Modelled swaps in a nanobody against LolA

The target is the outer membrane lipoprotein carrier protein LolA from Acetobacteraceae, possibly a single domain of it.

Target sequence: MRRGLAATGLAIALAGCAVSGTDGLTAQQKAQVKRVEVCLNDPTPVEGSFIQRGPQQNGGAGHFRYAPGSLGLDYTVPHAMTLRASGAHLVLDDSQTGAVTRLNLSRNPLGLLLHVPVRFDGKIRVTDIRTAPGASQISLAQADNPSQGLLTLRFLDQNNRLQLSSLDGVDARGNRILIQLSDISQGSNVTGQSASVGIAPKN

Starting nanobody, numbered sequentially along the chain: QVQLVESGGALVQPGGSLRLSCAASGFTFSGLVVRWYRQAPGKEREWVAGMNTATNPISYEDSVKGRFTISRDDARNTVYLQMNSLKPEDTAVYYCNVPTFDDYWGQGTQVTVSS

This is the structural model for those sequences.
Amino acid sequence: MRRGLAATGLAIALAGCAVSGTDGLTAQQKAQVKRVEVCLNDPTPVEGSFIQRGPQQNGGAGHFRYAPGSLGLDYTVPHAMTLRASGAHLVLDDSQTGAVTRLNLSRNPLGLLLHVPVRFDGKIRVTDIRTAPGASQISLAQADNPSQGLLTLRFLDQNNRLQLSSLDGVDARGNRILIQLSDISQGSNVTGQSASVGIAPKN
Amino acid sequence: QVQLVESGGALVQPGGSLRLSCAASGFTFSGLVVRWYRQAPGKEREWVAGMNTATNPISYEDSVKGRFTISRDDARNTVYLQMNSLKPEDTAVYYCNVPTFDDYWGQGTQVTVSS
Repeated sequence: MRRGLAATGLAIALAGCAVSGTDGLTAQQKAQVKRVEVCLNDPTPVEGSFIQRGPQQNGGAGHFRYAPGSLGLDYTVPHAMTLRASGAHLVLDDSQTGAVTRLNLSRNPLGLLLHVPVRFDGKIRVTDIRTAPGASQISLAQADNPSQGLLTLRFLDQNNRLQLSSLDGVDARGNRILIQLSDISQGSNVTGQSASVGIAPKN
Repeated sequence: QVQLVESGGALVQPGGSLRLSCAASGFTFSGLVVRWYRQAPGKEREWVAGMNTATNPISYEDSVKGRFTISRDDARNTVYLQMNSLKPEDTAVYYCNVPTFDDYWGQGTQVTVSS
């Protein structure tokens, strides 16, 4: 019994990803992608609270900070930990246990955002771009290896301004991490707290 | 050794002008985000201006728009903050910041606007 339901289910998932970010977009969609690019390359500091759900039953909460090519999470739940991510690298420092975890982001959807400039060029494919009243959404994959993961970014979209509201990553194994942002300060309300000060870079 | 060094802070009268410099050593500004912050006595540090050197967007805090200008000189590996029409409330230590993996900060330069 070869039913189109099973094949249709897989085709539906692939058909949703088959819209090429650069090849199949209308002029209006390309303009929307550009708005997202401009937003993510804006040097204005963005900080606030986050809640993480996943992977599986794991999660956390705390404060986030974002700059183009750089993401920081300072967990207060389940306990004090610091995540720093830039370029192809992520470091999680668990101050309670003293453990330090280092990950390469080449297979992690967050790696798609962590280079300066943020570009939706030939290396990053826009697999979906959607708008609704007050909201915008973009989905991103590696162009050369789209099965390695999908990153969906959601924005509040008001008064011709985008404000990042969530990051939703799914890796090649189907593990999902959702980071929801709230209490967002941008510009003059941002204090630059939780940053490492005066520490030399690791090159 | 990686360093950011701010300079150009001074005592000026209201309405005056200053140009701050932030010089980098051990890395180049090109392809990075650079920001200016300030911290007044007894207050939290606040953002003032920012530049994405890869794509050249620039942003300013509302109270300094039209008075302050951020710019760069790649040959000198230096970012500037031109401050015009200075007010007493601009009195602060000004810091240069590059939000990279290790989040570089300078030691700051004092600006005082007083009669």

All structures and binding effects here are predictions from computer models, not measurements.

Q: What does p.Leu32Ala do in the nanobody's CDR1 loop?

A: It is predicted to stabilize the complex greatly, and this mutant becomes the baseline. Leu32 has no steady contact with the target, and alanine only grazes target Val116. So faint a contact cannot explain the gain, though shedding bulk may help the loop settle.

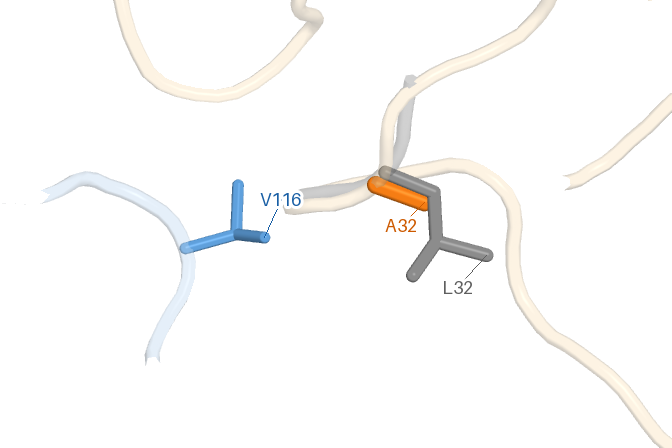
The p.Leu32Ala swap beside target Val116, with the old side chain gray, the new one orange and target residues blue. In every panel, a dashed line is a polar contact in that particular model; a bond that most other predictions lack is treated as absent in the text.

Q: How does p.Ser59Pro in CDR2 fare?

A: Predicted binding is sharply reduced, and the baseline stays. Ser59 hydrogen-bonds to target Thr44, whereas the mutant has no reliable docking position. Proline lacks a hydroxyl and restricts the backbone, and either could be responsible.

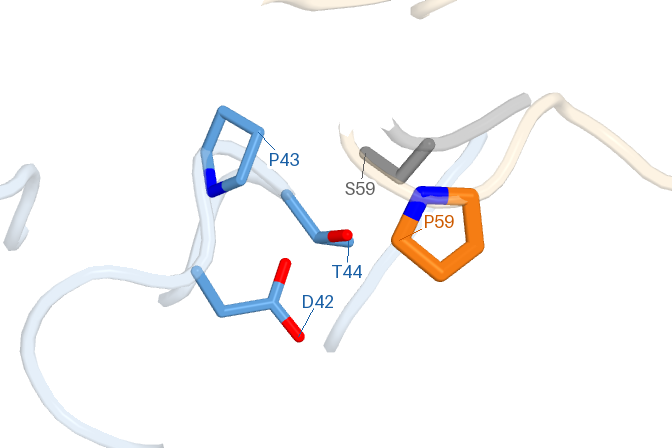
The p.Ser59Pro swap, overlaid on the baseline pose, near target Asp42, Pro43 and Thr44.

Q: What happens with p.Arg35Lys in CDR1?

A: Predicted affinity is far lower, so the swap is dropped. Arg35 hydrogen-bonds to the backbone of target Pro43 and rests against target Pro45, but with lysine the model cannot place the nanobody confidently. The charge is the same, which suggests that shape matters: arginine ends in a flat group that can lie against a proline ring, and lysine does not.

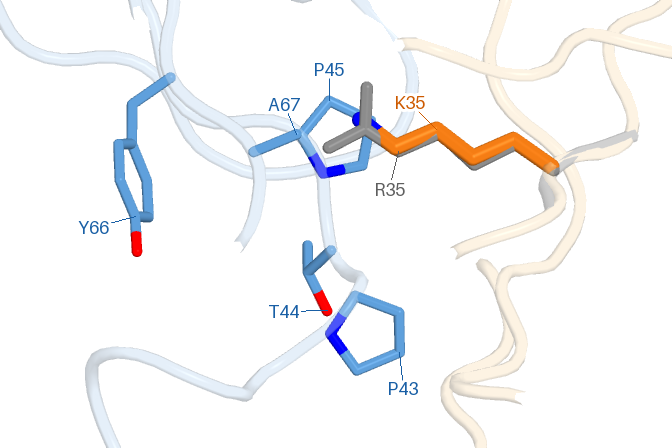
The p.Arg35Lys swap, overlaid on the baseline pose, near target Pro43, Pro45 and Tyr66.

Q: What about p.Thr55Ile and p.Ser59Ile in CDR2, together with p.Tyr104Phe in CDR3?

A: The trio is predicted to destabilize the complex severely and is not kept. In the baseline, Thr55 leans on target Pro117, Ser59 bonds to target Thr44, and Tyr104 has no lasting contact. The mutant's placement is uncertain. Each swap removes a hydroxyl; the one on Ser59 is a plausible suspect, but this mutant cannot single it out.

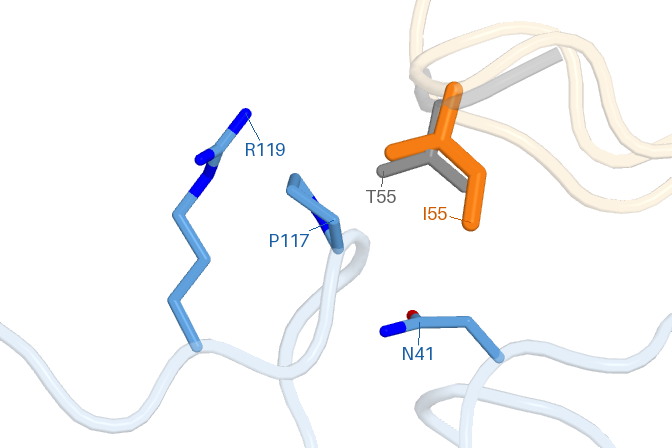
The p.Thr55Ile swap, overlaid on the baseline pose, near target Asn41, Pro117 and Arg119.

Q: How do p.Pro99Val, p.Phe101Tyr and p.Asp103Asn act together in CDR3?

A: They are expected to reduce affinity greatly, leaving the baseline in place. Pro99 touches target Ala67 and makes a backbone hydrogen bond to target Ser70. Phe101 lies across target Arg84, Ala85, Ser86, His89, Leu90 and Val91, while Asp103 just brushes target Ser196 and Gly198. No dependable pose emerges for the mutant. A looser loop, an added hydroxyl or a lost charge could each contribute.

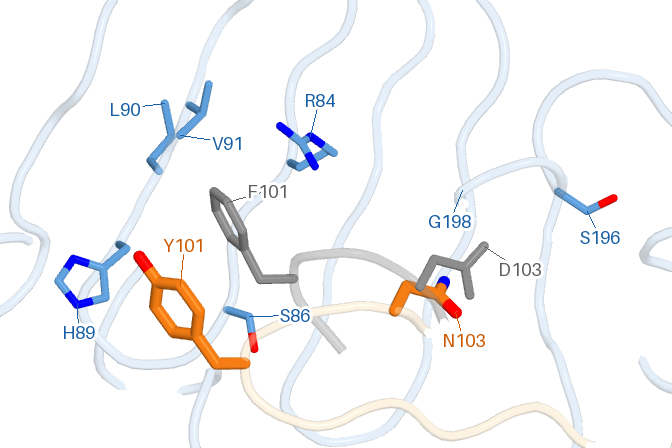
The p.Phe101Tyr and p.Asp103Asn swaps, overlaid on the baseline pose, with target Arg84, His89, Val91 and Ser196.

Q: What comes of combining p.Ala32Ile, p.Ile58Glu and p.Thr100Phe, one in each CDR?

A: Predicted binding is much reduced, and none of the swaps is retained. The original residues make only glancing contacts: Ala32 with target Val116, Ile58 with target Pro43, and Thr100 with target Ser70 and Ser86. The mutant cannot be docked with confidence. Renewed bulk at position 32 would fit the earlier leucine result, but the other swaps may matter as much.

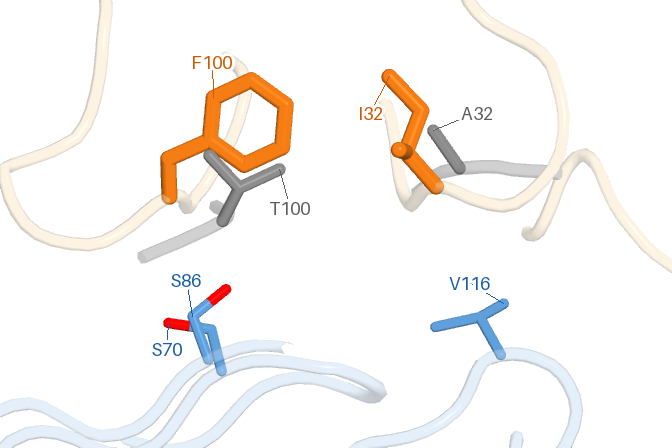
The p.Thr100Phe and p.Ala32Ile swaps with target Ser70, Ser86 and Val116.

Q: What does p.Thr100Arg in CDR3 do on its own?

A: It is expected to enhance affinity, and the mutant is the new baseline. Where threonine only skims target Ser70 and Ser86, Arg100 makes a backbone hydrogen bond to Ser70. Neighbouring Pro99 loses its own bond to that residue, and the nanobody's framework Glu44 gains contact with target Thr191. Arginine forms no salt bridge, so the benefit may come from a small reseating of the nanobody.

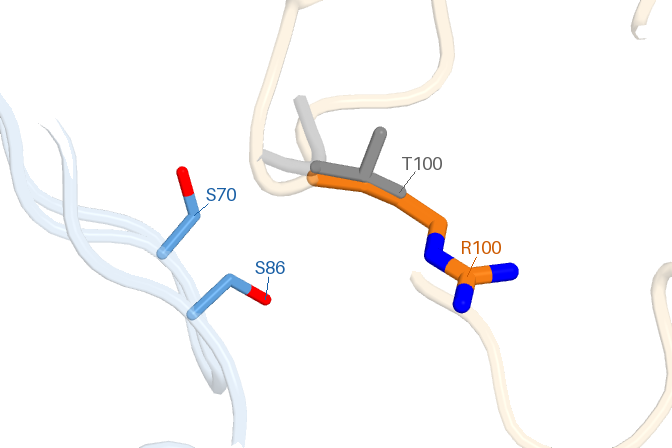
The p.Thr100Arg swap beside target Ser70 and Ser86.

Q: How does the complex respond to p.Asp103Ser in CDR3?

A: Predicted affinity is much lower, and aspartate stays. In the current baseline, Asp103 forms a salt bridge with target Arg65; serine has no steady contact. The nanobody shifts, and although its Val33 gains target Val116, its Phe101 loses target Ala85 and His89 and its Asp102 loses a salt bridge with target Arg84. The negative charge at position 103 therefore seems to hold CDR3 in place.

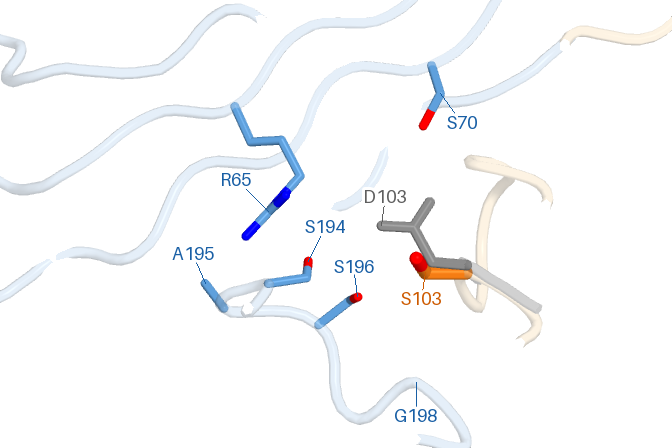
The p.Asp103Ser swap near target Arg65, Ser70 and Ser196.

Q: What is the effect of p.Gly50Val in CDR2?

A: The swap is predicted to destabilize the complex strongly and is discarded. Gly50 sits just within reach of target Pro43, and the valine mutant finds no convincing pose. A branched side chain probably crowds the spot where this target loop meets the nanobody.

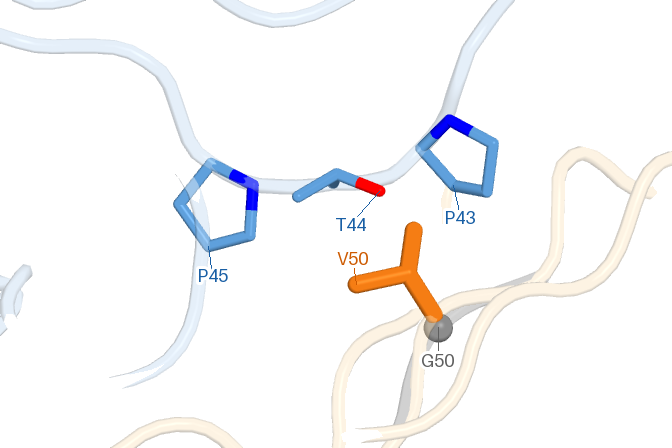
The p.Gly50Val swap, overlaid on the baseline pose, near target Pro43, Thr44 and Pro45.

Q: What follows from p.Arg35Tyr in CDR1, p.Pro57Ile in CDR2 and p.Arg100Lys in CDR3?

A: Predicted binding is improved, and all three enter the baseline. Like arginine, Tyr35 bonds to the backbone of target Pro43 and touches target Pro45, and its ring also presses on target Pro43 and Ala67. Ile57 keeps proline's contact with target Pro43 and adds target Asn41. Lys100 only skims target Ser70 and Ser86, and the backbone bond to Ser70 returns to Pro99.

Elsewhere on the nanobody, Arg45 gains a hydrogen bond to the backbone of target Thr191, Val33 loses target Pro43, and Asp102 loses its salt bridge with target Arg84. Broader packing around the target's prolines may explain the gain, but no single swap can take the credit.

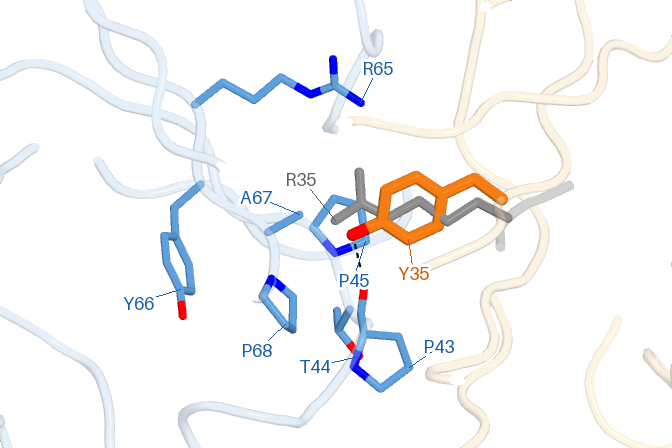
The p.Arg35Tyr swap among target Pro43, Pro45, Ala67 and Pro68.

Q: What does p.Ser30Asp in CDR1 do?

A: Predicted binding is essentially unchanged, and the baseline stands. Neither serine nor aspartate makes steady contact with the target, so the added charge apparently has nothing to act on.

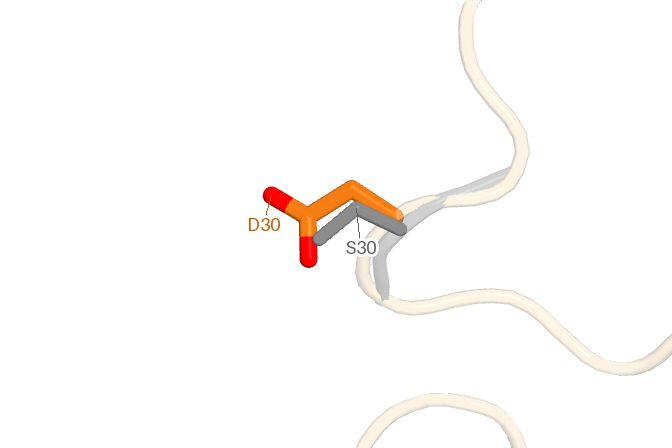
The p.Ser30Asp swap, with no target residue close enough to be drawn.

Q: How does p.Ala54Thr in CDR2 turn out?

A: It is expected to reduce affinity, so alanine remains. Both residues sit against target Val116 and Pro117, and the nanobody's Val33 even regains target Pro43. These contacts do not explain the loss, although a larger, polar side chain may suit this nonpolar patch less well.

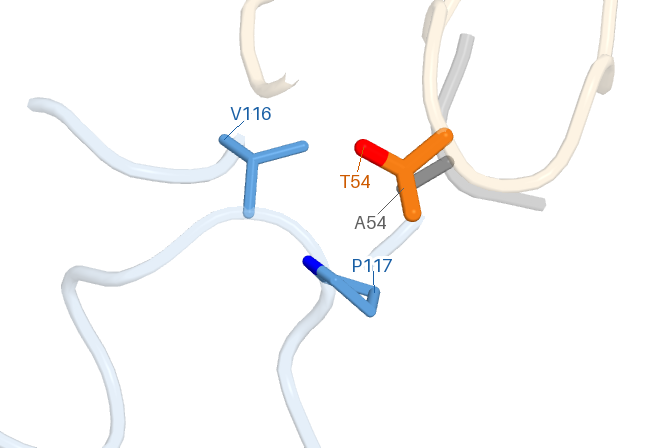
The p.Ala54Thr swap against target Val116 and Pro117.

Q: What happens with p.Tyr35His in CDR1?

A: Predicted affinity is about the same, and tyrosine is kept. Histidine still lies against target Pro45 but gives up the hydrogen bond and the packing with target Pro43 and Ala67. In the nanobody, Val33 picks up target Pro43, Ile57 reaches target Val38, Phe101 loses target His89, and the bond to target Ser70 passes from Pro99 to Lys100. The hydrogen bond at position 35 thus looks dispensable here. What arginine, tyrosine and histidine share, and lysine lacks, is a flat group.

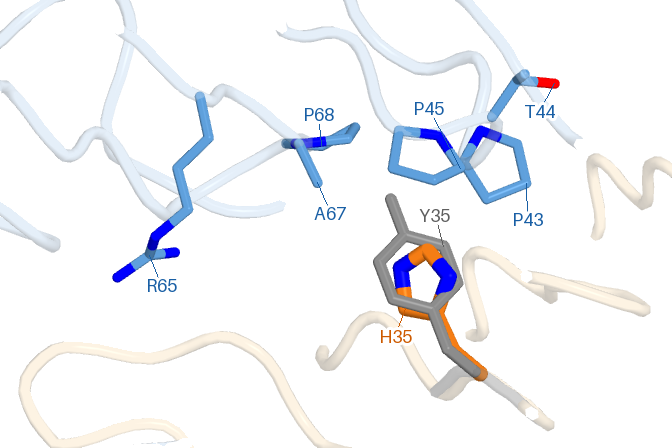
The p.Tyr35His swap near target Pro43, Pro45 and Ala67.

Q: What is the result of p.Phe101Trp in CDR3?

A: Predicted binding is roughly unchanged, and phenylalanine stays. Of the patch that Phe101 covers, from target Arg84 to Val91, tryptophan retains only His89. The nanobody's Arg45 also loses its bond to target Thr191. The contacts do not show why these losses are tolerated; perhaps the larger ring compensates.

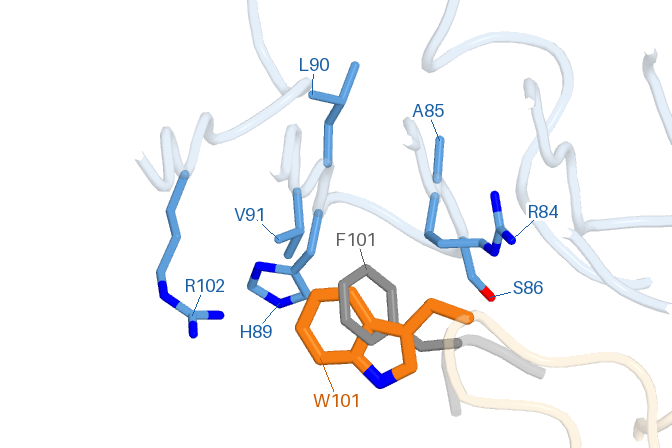
The p.Phe101Trp swap near target Arg84, Ser86, His89 and Val91.

Q: How do p.Ser30Asp and p.Tyr35Arg in CDR1 combine with p.Asp103Ser in CDR3?

A: Predicted affinity is far lower, and the baseline holds. Ser30 has no steady contact to lose, but the swaps remove Tyr35 from target Pro43, Pro45 and Ala67 and take away the partner of target Arg65. The resulting pose is unreliable. Since p.Ser30Asp alone is neutral and earlier baselines accommodate Arg35, the likeliest cause is p.Asp103Ser, which is costly alone on an earlier baseline.

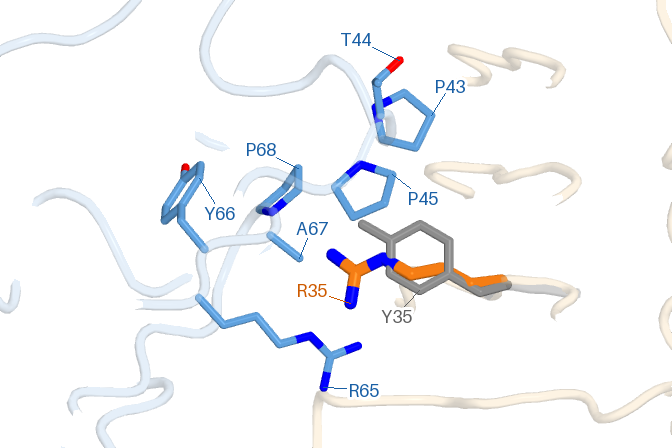
The p.Tyr35Arg swap, overlaid on the baseline pose, near target Pro43, Pro45 and Ala67.

Q: Which design ranks highest overall?

A: The best carries p.Leu32Ala, p.Arg35Tyr, p.Pro57Ile and p.Thr100Lys relative to the start. Its predicted affinity is far higher, and its interface is modelled with confidence.

Final sequence: QVQLVESGGALVQPGGSLRLSCAASGFTFSGAVVYWYRQAPGKEREWVAGMNTATNIISYEDSVKGRFTISRDDARNTVYLQMNSLKPEDTAVYYCNVPKFDDYWGQGTQVTVSS

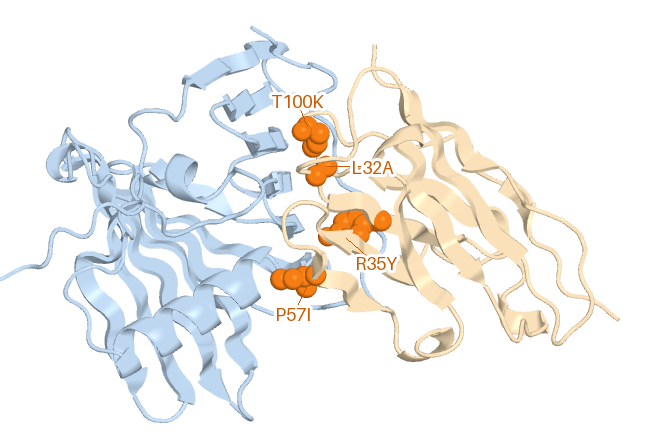
The whole final complex, with the target pale blue, the nanobody pale orange and side chains that differ from the start as orange spheres.

Q: What does this target want from a binder?

A: Along the target's Asn41 to Pro45 stretch, the predictions favor a flat side chain at nanobody position 35, a serine at 59 to hydrogen-bond with target Thr44, and glycine at 50. Isoleucine at 57 also fits, though it is tested only alongside other swaps. Near target Val116, small alanines are preferred at 32 and 54.

In CDR3, the predictions favor aspartate at 103 to pair with target Arg65, and phenylalanine or tryptophan at 101 against target His89. A long basic residue suits position 100, beside the Pro99 that meets target Ala67 and Ser70. Framework residues Tyr37, Glu44, Arg45, Trp47 and Trp105 complete the modelled interface along the target's Gly187 to Gly192 loop, but remain untested.

The swaps predicted to be worth avoiding are lysine at 35, proline at 59, added bulk at 32, 50 or 54, and loss of the negative charge at 103.